# Side-chain swaps in a minibinder against a phosphotyrosine protein phosphatase domain

The target was a phosphotyrosine protein phosphatase I domain-containing protein from Eubacteriales.

Target sequence: MENILFVCTGNTCRSCMAEAIFNSKSDIKDIKAISAGLSVVPNSIASKNSVVVLKENIDVDISSRKALQLSNSMIKDSKIILTMTAYMRDILIQNFTDFKNKIYTLNEFVSLKGDIKDPFGQDIYKYRIVYAELENSISLLIKKLKEDMSIN

Starting binder: QLTEEEEEELYREYRRKQLEAMAKKMRLMREQMEQQGDDDSEDKFGAAFDKLTEENQKEGQKFQEYMEELERQQ

Predicted complex (target, then binder):
């Protein structure tokens, strides 16, 4: 089993939604998504709006999901590391230099421009916009992973 | 007395400041290890990173306790 690791700041909004979307949509054998935050508040759980948006779009319940703090082993052991923003990617590649070739923003990895912006503290409509962005990028990610595997 | 919006802003500001502080500490740790020229610097950086995250989680616990105290004050 190989991991795709999604990274955001707190692991209660963007990256936990990305994890759920990937694992809901992907049929790729032996690959799953996990997610973590760079700066997690202890005992925090998925935000209410993330729970609502995932339930309404893919019927997945993450209401009890605890945020995970990013660790060295997650970076070392993951196949690909996909951050929500360029700022997070730059922090990681400048410091985890042996692993820089597997660290990207989600959007750059799928040949899209821009960051997936933080909806934290905003209304459900902002979360729905972020969900749609994640769903689009993750659909492209799944297509790219399948194409890369068939070329090899 | 804090509204839900004010609480969320305090959490957002805390998370932003912690991320900036963490990025600075990681850069300093990386620079020190490169000055030493150590061949196993990636293993040492990984261990130092994990210790840094443990320290940051202790700060996060204090922040959580602060937020809980604010909620109790009427």
């Amino acid at each position: 089993m190989e991991n795709i690791l999604f990274v955001c700041t707190g692991n209660t909004c963007r990256s936990c939604m990305a994890e759920a979307i990937f694992n809901s949509k992907s049929d790729i054998k032996d690959i799953k998504a996990i997610s973590a935050g760079l700066s997690v508040v202890p005992n925090s759980i998925a935000s209410k709006n993330s729970v609502v948006v995932l339930k309404e779009n893919i019927d997945v319940d993450i209401s009890s999901r605890k945020a995970l703090q990013l660790s060295n082993s997650m970076i070392k052991d993951s196949k690909i590391i996909l951050t929500m923003t360029a700022y997070m990617r730059d922090i990681l590649i400048q410091n985890f230099t042996d692993f820089k070739n597997k660290i990207y923003t989600l959007n750059e990895f799928v040949s899209l421009k821009g960051d997936i912006k933080d909806p934290f503290g905003q209304d459900i409509y902002k979360y729905r916009i972020v969900y749609a962005e994640l769903e689009n990028s993750i659909s492209l990610l799944i297509k790219k992973l399948k194409e890369d595997m068939s070329i090899n | 007395q804090l509204t839900e919006e004010e609480e969320e802003e305090l959490y957002r500001e805390y998370r932003r400041k912690q991320l900036e502080a963490m990025a600075k500490k990681m850069r300093l740790m990386r620079e020190q290890m490169e000055q030493q020229g150590d061949d196993d610097s990636e293993d040492k950086f990984g261990a130092a990173f994990d210790k840094l995250t443990e320290e940051n989680q202790k700060e996060g616990q204090k922040f959580q306790e602060y937020m809980e105290e604010l909620e109790r004050q009427q």

All structures were computer models, and the effects on binding were predicted from them rather than measured.

## Helix 1 and the target's Ile91 and Thr9

Trial 1 combined L19Q, A23M, R30L and Q64V. Binder Leu19 had rested on target Thr9, Leu38, Tyr87 and Ile91, and Ala23 on Ile91. Arg30 had hydrogen-bonded to the target's Asn95 backbone, while Gln64 grazed Val41. The set was computed to be strongly unfavorable. Met23 reached more of the hydrophobic surface, but Gln19 withdrew from it and Leu30 could not form the hydrogen bond. Either loss may have contributed.

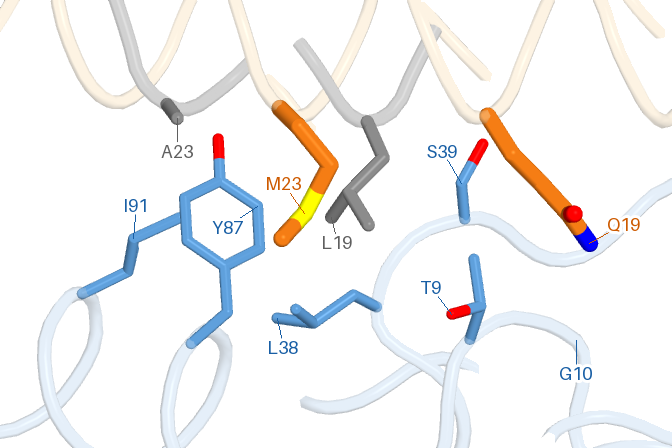
L19Q and A23M near Thr9, Leu38, Tyr87 and Ile91, with old side chains gray, new ones orange and target residues blue. Here and below, any dashes link polar atoms that lie close in one sampled model; the text goes by what most predictions agree on, which may be fewer bonds.

Trial 2 applied L2I, R15Y, R27K and Q64R to the starting binder. Leu2 had no steady contact, Arg15 lay on target Phe120, Arg27 made a backbone hydrogen bond with Asn95, and Gln64 skimmed Val41. These swaps were predicted to improve binding, and the design became the current lead. Tyr15 spread across target Thr9, Gly10, Val41 and Phe120, and Arg64 hydrogen-bonded to the backbone of Pro42 and Asn43. The broad ring and the longer donor were plausible sources of the gain, as Ile2 and Lys27 made little or no contact.

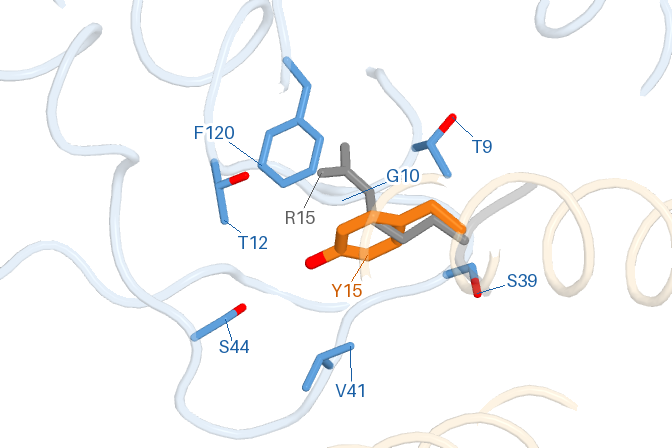
R15Y beside target Thr9, Gly10, Val41 and Phe120.

## The target's Ile91 to Asp98 stretch

Trial 3 introduced M33V and E42N. Binder Met33 had no consistent partner, and Glu42 sat against target Asp98 and Phe99. The modelled interaction got stronger, so both swaps were carried forward in the current lead. Val33 stayed off the interface, while Asn42 hydrogen-bonded to target Thr97 and still touched Asp98. Removing a negative charge beside the aspartate probably relieved repulsion, though neither swap was tested alone.

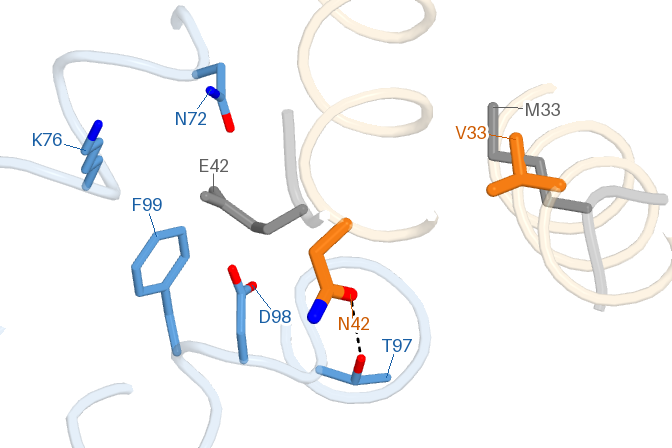
E42N and M33V, with target Thr97, Asp98 and Phe99.

Trial 4 paired R30F with F45W. Binder Arg30 had lain against target Asn95 and bonded to its backbone, and Phe45 had covered Asn95 and Phe96. Binding was predicted to be severely impaired. Phe30 only brushed target Gln94, Trp45 kept Asn95 alone, and binder Met26 lost Phe96. The substitute rings apparently disrupted a closely fitted hydrophobic cluster and the polar anchor beside it.

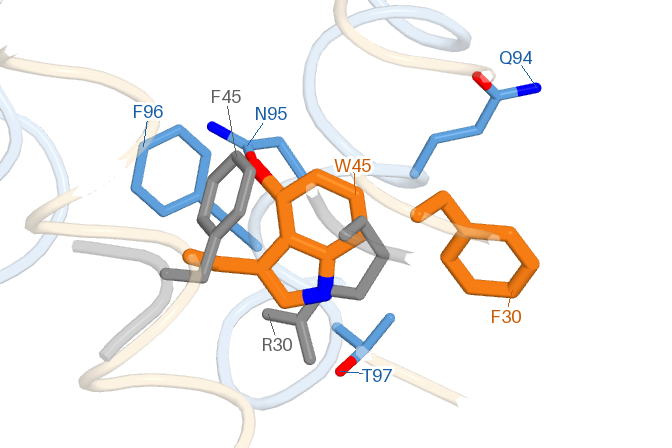
F45W and R30F near target Gln94, Asn95 and Phe96.

Trial 5 made the swaps R12K, Q18R, M22W and F45L. The old residues had touched target Phe120, Ser39 (faintly), Leu38, and Asn95 with Phe96, respectively. The modelled interaction became much weaker. Lys12 and Arg18 kept the same partners, but Trp22 shifted to target Ile91 and Leu45 scarcely reached Asn95. Binder Met26 lost Leu38, Ile91 and Phe96, suggesting that the central packing had been disturbed.

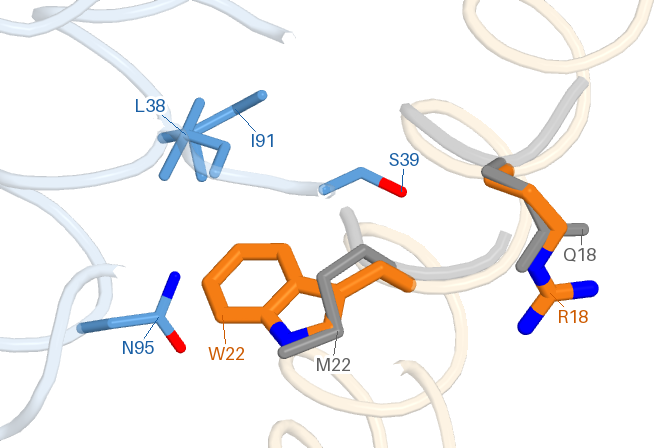
M22W and Q18R, with target Leu38, Ser39 and Ile91.

In trial 6, A23Y and K27Y replaced an alanine on target Ile91 and a lysine that made a backbone hydrogen bond with Asn95. The pair was computed to be unfavorable. Tyr23 kept Ile91 and bonded to target Gln94, whereas Tyr27 had little contact with Asn95. The bulky rings may have hindered the close approach of helix 1.

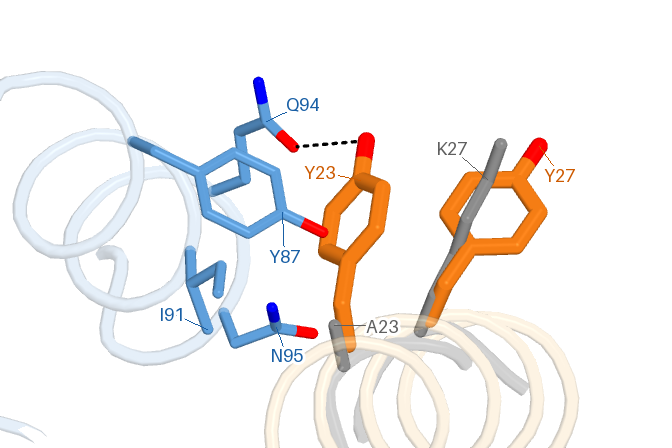
A23Y and K27Y beside target Ile91, Gln94 and Asn95.

## Helix 2 and the target's Gln69 and Pro42 loops

Trial 7 tested G46N and T53N. Binder Gly46 had just reached target Asn72, and Thr53 had rested on Gln69. The swaps were predicted to impair binding. Asn46 met target Asn72, and Asn53 bonded to Gln69 and the Leu70 backbone. However, binder Asp50 lost its backbone partner at Asn72 and Gln57 left Gln69, so the new polar contacts seemed to come at the expense of existing ones.

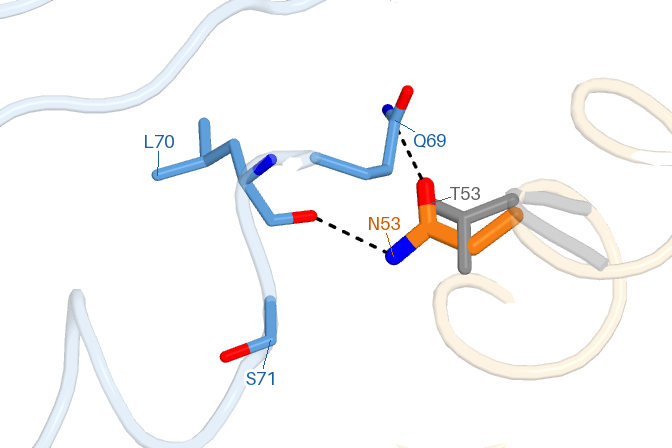
T53N against target Gln69, Leu70 and Ser71.

Trial 8 comprised A23G, Q57M, Q61A and R64K. Ala23 had touched target Ile91, Gln57 had lain on Pro42 and Gln69, and Gln61 had grazed Pro42 and Asn43. Arg64 had contacted Val41 and Asn43 and bonded to the Pro42 backbone. The modelled interaction was essentially unchanged, and the current lead was kept. Gly23 and Ala61 made only faint contact, but Met57 retained both partners and Lys64 bonded to the target's Asn43 backbone, probably serving much as arginine had.

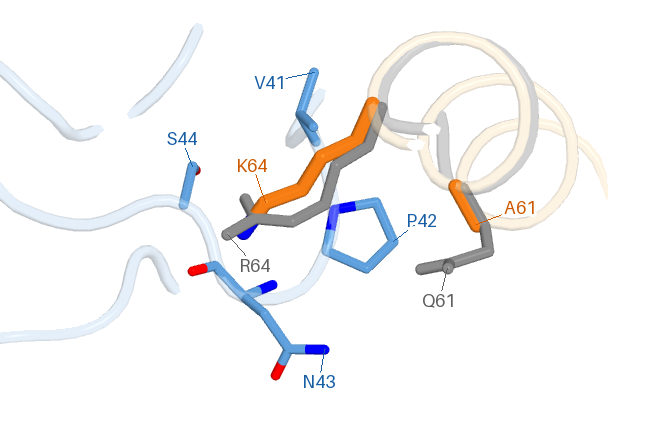
R64K and Q61A along target Val41, Pro42 and Asn43.

## Contacts with the target's Phe120, Phe96 and Ser39

In trial 9, Y11V and F45L removed binder rings from target Phe120 and from Asn95 and Phe96, respectively. This was computed to be unfavorable. Val11 found no stable partner, and Leu45 no longer reached target Phe96. Binder Met26 also lost Phe96, and the Arg30 hydrogen bond moved from the target's Asn95 backbone to that of Gln94. The smaller side chains likely left hydrophobic surface uncovered.

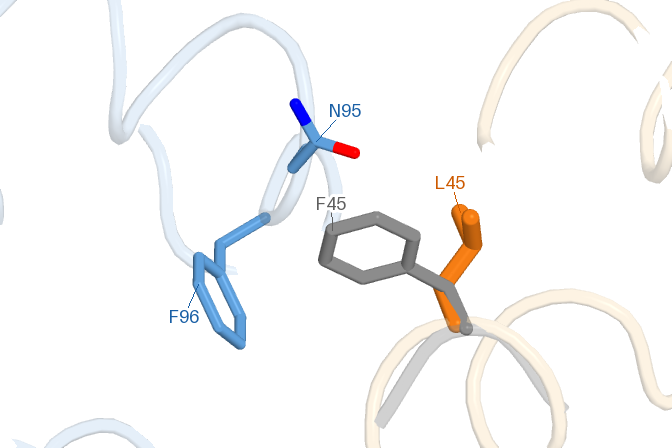
F45L beside target Asn95 and Phe96.

Trial 10 combined N56F and Q57M, where asparagine had rested on target Ser39 and glutamine on Pro42 and Gln69. Predicted binding stayed about level, and neither swap was retained. Phe56 hardly engaged Ser39, while Met57 again preserved the glutamine's contacts. Position 57 thus appeared to pack through the length of its side chain, without needing an amide.

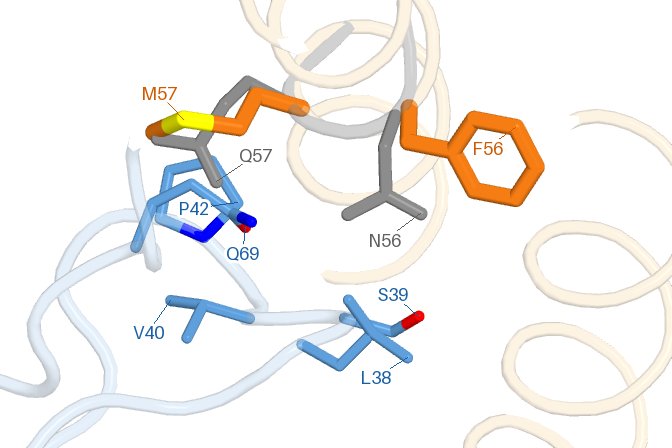
Q57M and N56F near target Ser39, Pro42 and Gln69.

## The Tyr87 surface and neighboring loops

Trial 11 brought together R12K, L19Q, K27R and R64N. Arg12 had lain on target Phe120, Leu19 on Tyr87, and Arg64 on Val41 and Asn43. Lys27 and Arg64 had backbone hydrogen bonds with Asn95 and Pro42, respectively. The set was computed to be roughly neutral and was not adopted. Lys12 stayed on Phe120, both backbone bonds survived, and Gln19 kept Tyr87 while bonding to target Thr9. Glutamine could evidently fit here, making L19Q an unlikely sole cause of the loss in trial 1.

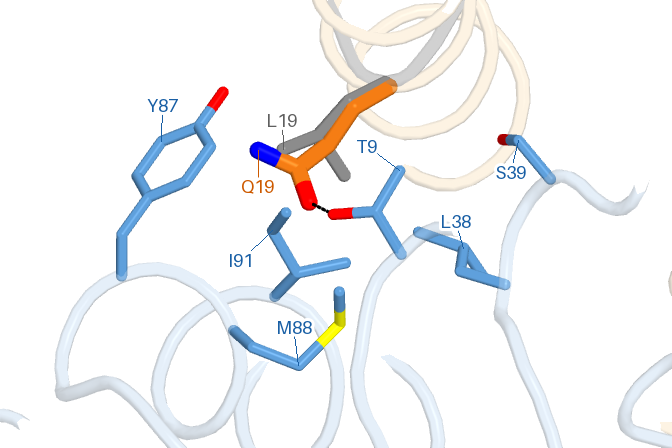
L19Q among target Thr9, Leu38 and Tyr87.

Trial 12 consisted of L19A, F45L, T53E and Q57I. Leu19 had contacted target Tyr87, Phe45 had covered Asn95 and Phe96, and Thr53 and Gln57 had shared Gln69, with Gln57 also on Pro42. The combination was predicted to impair binding greatly. No reliable bound arrangement emerged, so contacts could not explain the result. Shrinking hydrophobic side chains on both helices was one possible cause.

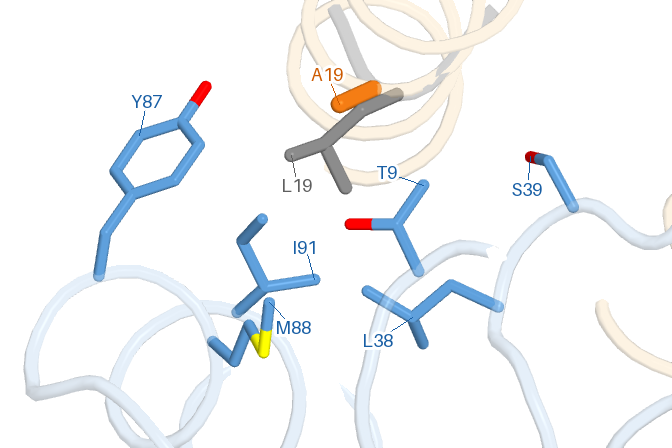
L19A near target Leu38, Tyr87 and Ile91.

Trial 13 introduced K27E and R64P. Lys27 had made its backbone bond with target Asn95, and Arg64 had lain along Val41 and Asn43 while bonding to Pro42. The modelled interaction got weaker. Glu27 only skimmed Asn95, and Pro64 retained just Val41. Proline cannot donate a hydrogen bond and tends to distort helices, which may have mattered along with the charge reversal at position 27.

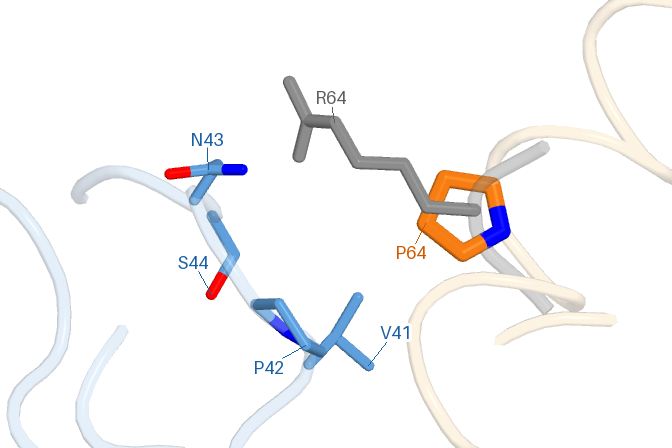
R64P beside target Val41, Pro42 and Asn43.

Trial 14 applied R12L, L19F, F45L and Q57M. The outgoing residues had rested on target Phe120, Tyr87, Asn95 with Phe96, and Pro42 with Gln69, respectively. These swaps were computed to be highly unfavorable. Leu12 and Met57 held their partners, and Phe19 extended over target Thr9, Leu38, Tyr87, Met88 and Ile91. Yet binder Leu45 and Met26 lost Phe96, and Arg30 left Asn95. The extra packing apparently could not make up for these losses.

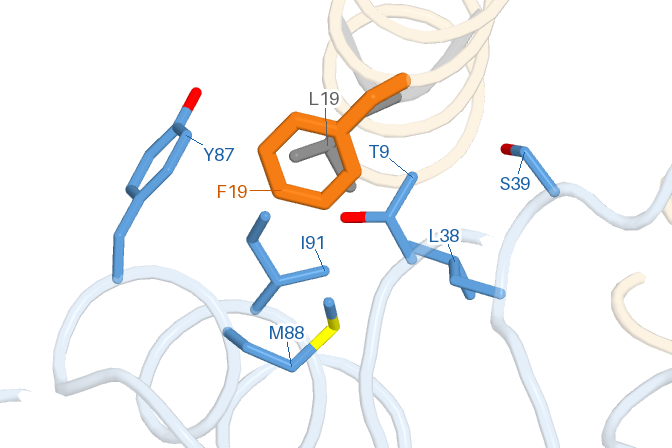
L19F among target Leu38, Tyr87, Met88 and Ile91.

Trial 15 tested Y15M, L19W, A23M and R30Y. Tyr15 had covered target Thr9, Gly10 and Val41, Leu19 had touched Tyr87, Ala23 had touched Ile91, and Arg30 had bonded to Asn95. A large drop in binding was predicted. Trp19 and Met23 gained hydrophobic contacts, but Met15 only grazed the tyrosine's site and Tyr30 moved to target Gln94. Binder Met22 and Met26 both lost Leu38, perhaps because the added bulk shifted helix 1.

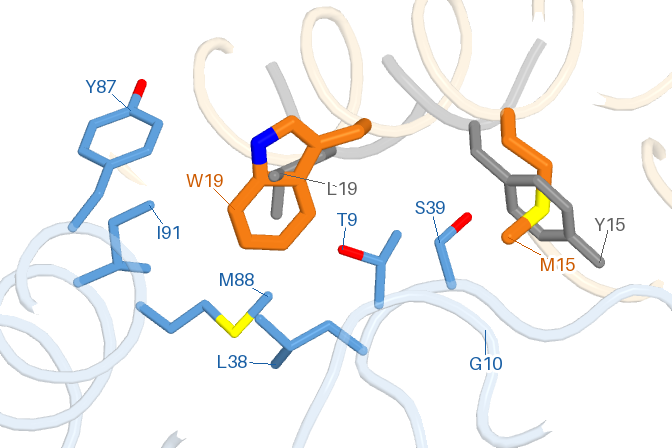
L19W and Y15M near target Thr9, Gly10, Tyr87 and Ile91.

Trial 16 combined L19Y, E20M, G46E and D50I. Leu19 and, faintly, Glu20 had touched target Tyr87. Gly46 had brushed Asn72, and Asp50 had bonded to its backbone. The modelled interaction weakened sharply. Tyr19 packed broadly, Met20 met Tyr87, and Glu46 formed a salt bridge with target Lys76 and a backbone bond with Asn72. Ile50 gave up the aspartate's bond, but the contacts did not readily explain so large a loss.

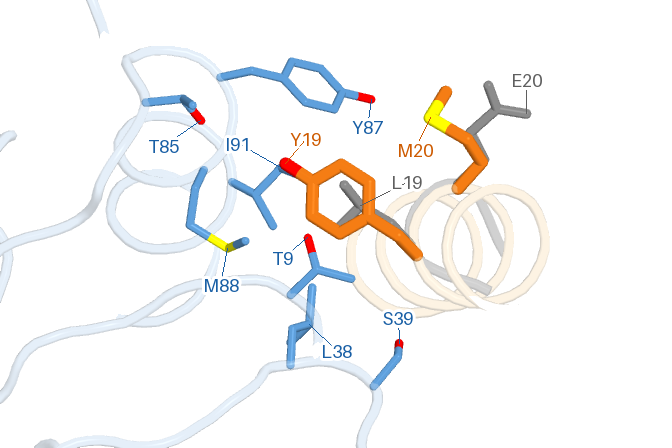
L19Y and E20M beside target Tyr87, Met88 and Ile91.

## The target's Val41 loop and the Asn95 region

Trial 17 paired Y15W with F45L. Tyr15 had lain on target Thr9, Gly10 and Val41, and Phe45 on Asn95 and Phe96. The pair was computed to be very unfavorable. Trp15 added target Phe120 and a bond to the Ser39 backbone, and Leu45 made a backbone bond with Asn95. Once more, however, binder residues 45 and 26 lost Phe96 and Arg30 lost its Asn95 bond. That recurring pattern implicated F45L, although tryptophan may have added to the cost.

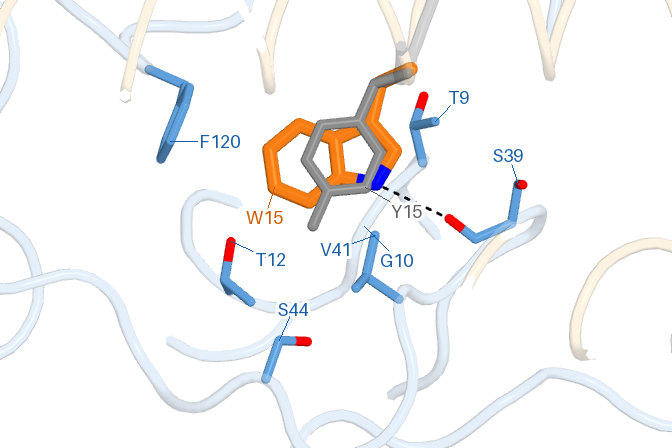
Y15W against target Thr9, Ser39, Val41 and Phe120.

Trial 18 made the swaps N42R and G60Q. Binder Asn42 had bonded to target Thr97 and touched Asp98, while Gly60 had lightly contacted Val41 and Pro42. Binding was predicted to be markedly impaired. Arg42 exchanged the Thr97 bond for a salt bridge with Asp98, and Gln60 bonded to target Ser39 and pressed on Val40 and Val41. These attractive-looking contacts left the result unexplained, though glutamine may have crowded a space that suited glycine.

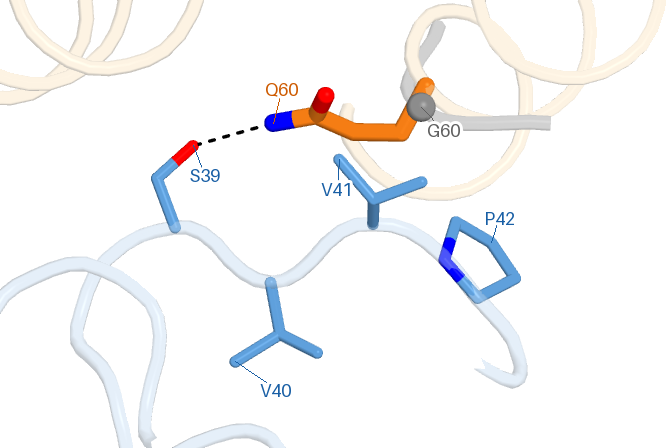
G60Q beside target Ser39, Val40 and Val41.

Trial 19 comprised E8R, R30K, F45H and R64K. Glu8 had grazed target Phe120 and Gly121, Arg30 had bonded to Asn95, Phe45 had covered Asn95 and Phe96, and Arg64 had bonded to Pro42. The modelled interaction got far weaker. Arg8 settled on Gly121, and Lys64 kept the Pro42 bond. Lys30 slipped to target Gln94, and the more polar His45 lost Phe96, as did binder Met26. Since R64K had been tolerated in trial 8, positions 30 and 45 were the likelier causes.

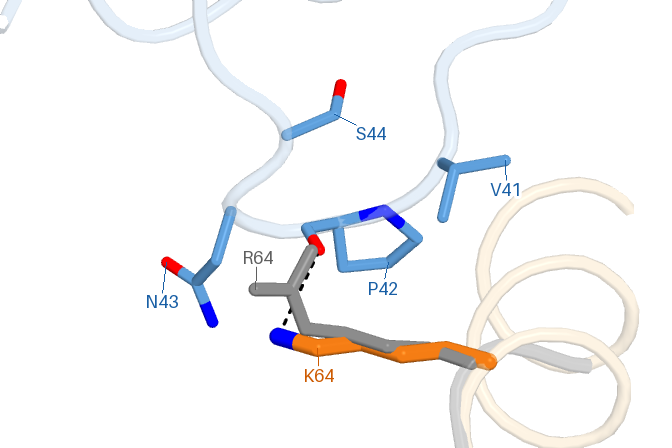
R64K along target Val41, Pro42 and Asn43.

## What the target wants from a binder

The best design came from trial 3. It carried L2I, R15Y, R27K, M33V, E42N and Q64R, and was predicted, with a confidently modelled interface, to bind better than the starting binder.

Final binder: QITEEEEEELYREYYRKQLEAMAKKMKLMREQVEQQGDDDSNDKFGAAFDKLTEENQKEGQKFREYMEELERQQ

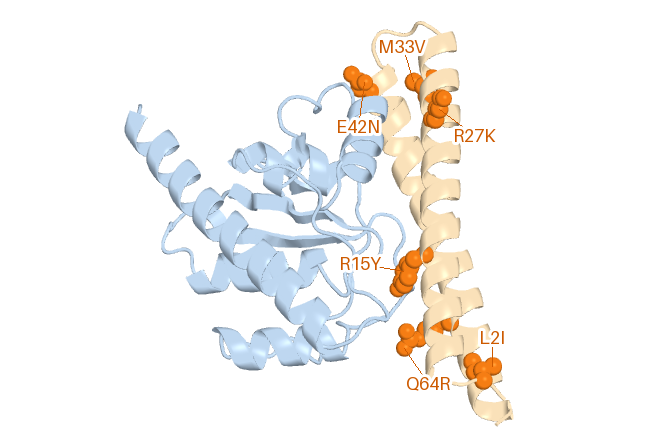
The whole final complex, with the target pale blue, the binder pale orange and side chains that differ from the start as orange spheres.

The predictions most consistently favored binder Phe45 on target Asn95 and Phe96, with Arg30 bonded to the Asn95 backbone. Every design that replaced either fared worse, though always with other swaps present. Binder Met26 and Phe49, which were never varied, completed the hydrophobic cluster around target Leu38 and Phe96.

Elsewhere, the predictions favored binder Tyr15 over target Thr9, Gly10 and Val41, Tyr11 on Phe120, and neutral Asn42 beside Asp98. Position 64 suited a hydrogen-bond donor facing the target's Pro42 and Asn43 backbone, preferably arginine, with lysine or asparagine tolerated. Leucine or glutamine fitted at 19, a small residue at 23, lysine or arginine at 27, and glutamine or methionine at 57.

The predictions argued against aromatic rings at binder position 19, bulky residues at 23 and proline at 64, and for keeping Gly46, Asp50, Thr53 and Gly60. New contacts, even salt bridges, were no assurance of better predicted binding, especially when the packing around target Phe96 was lost.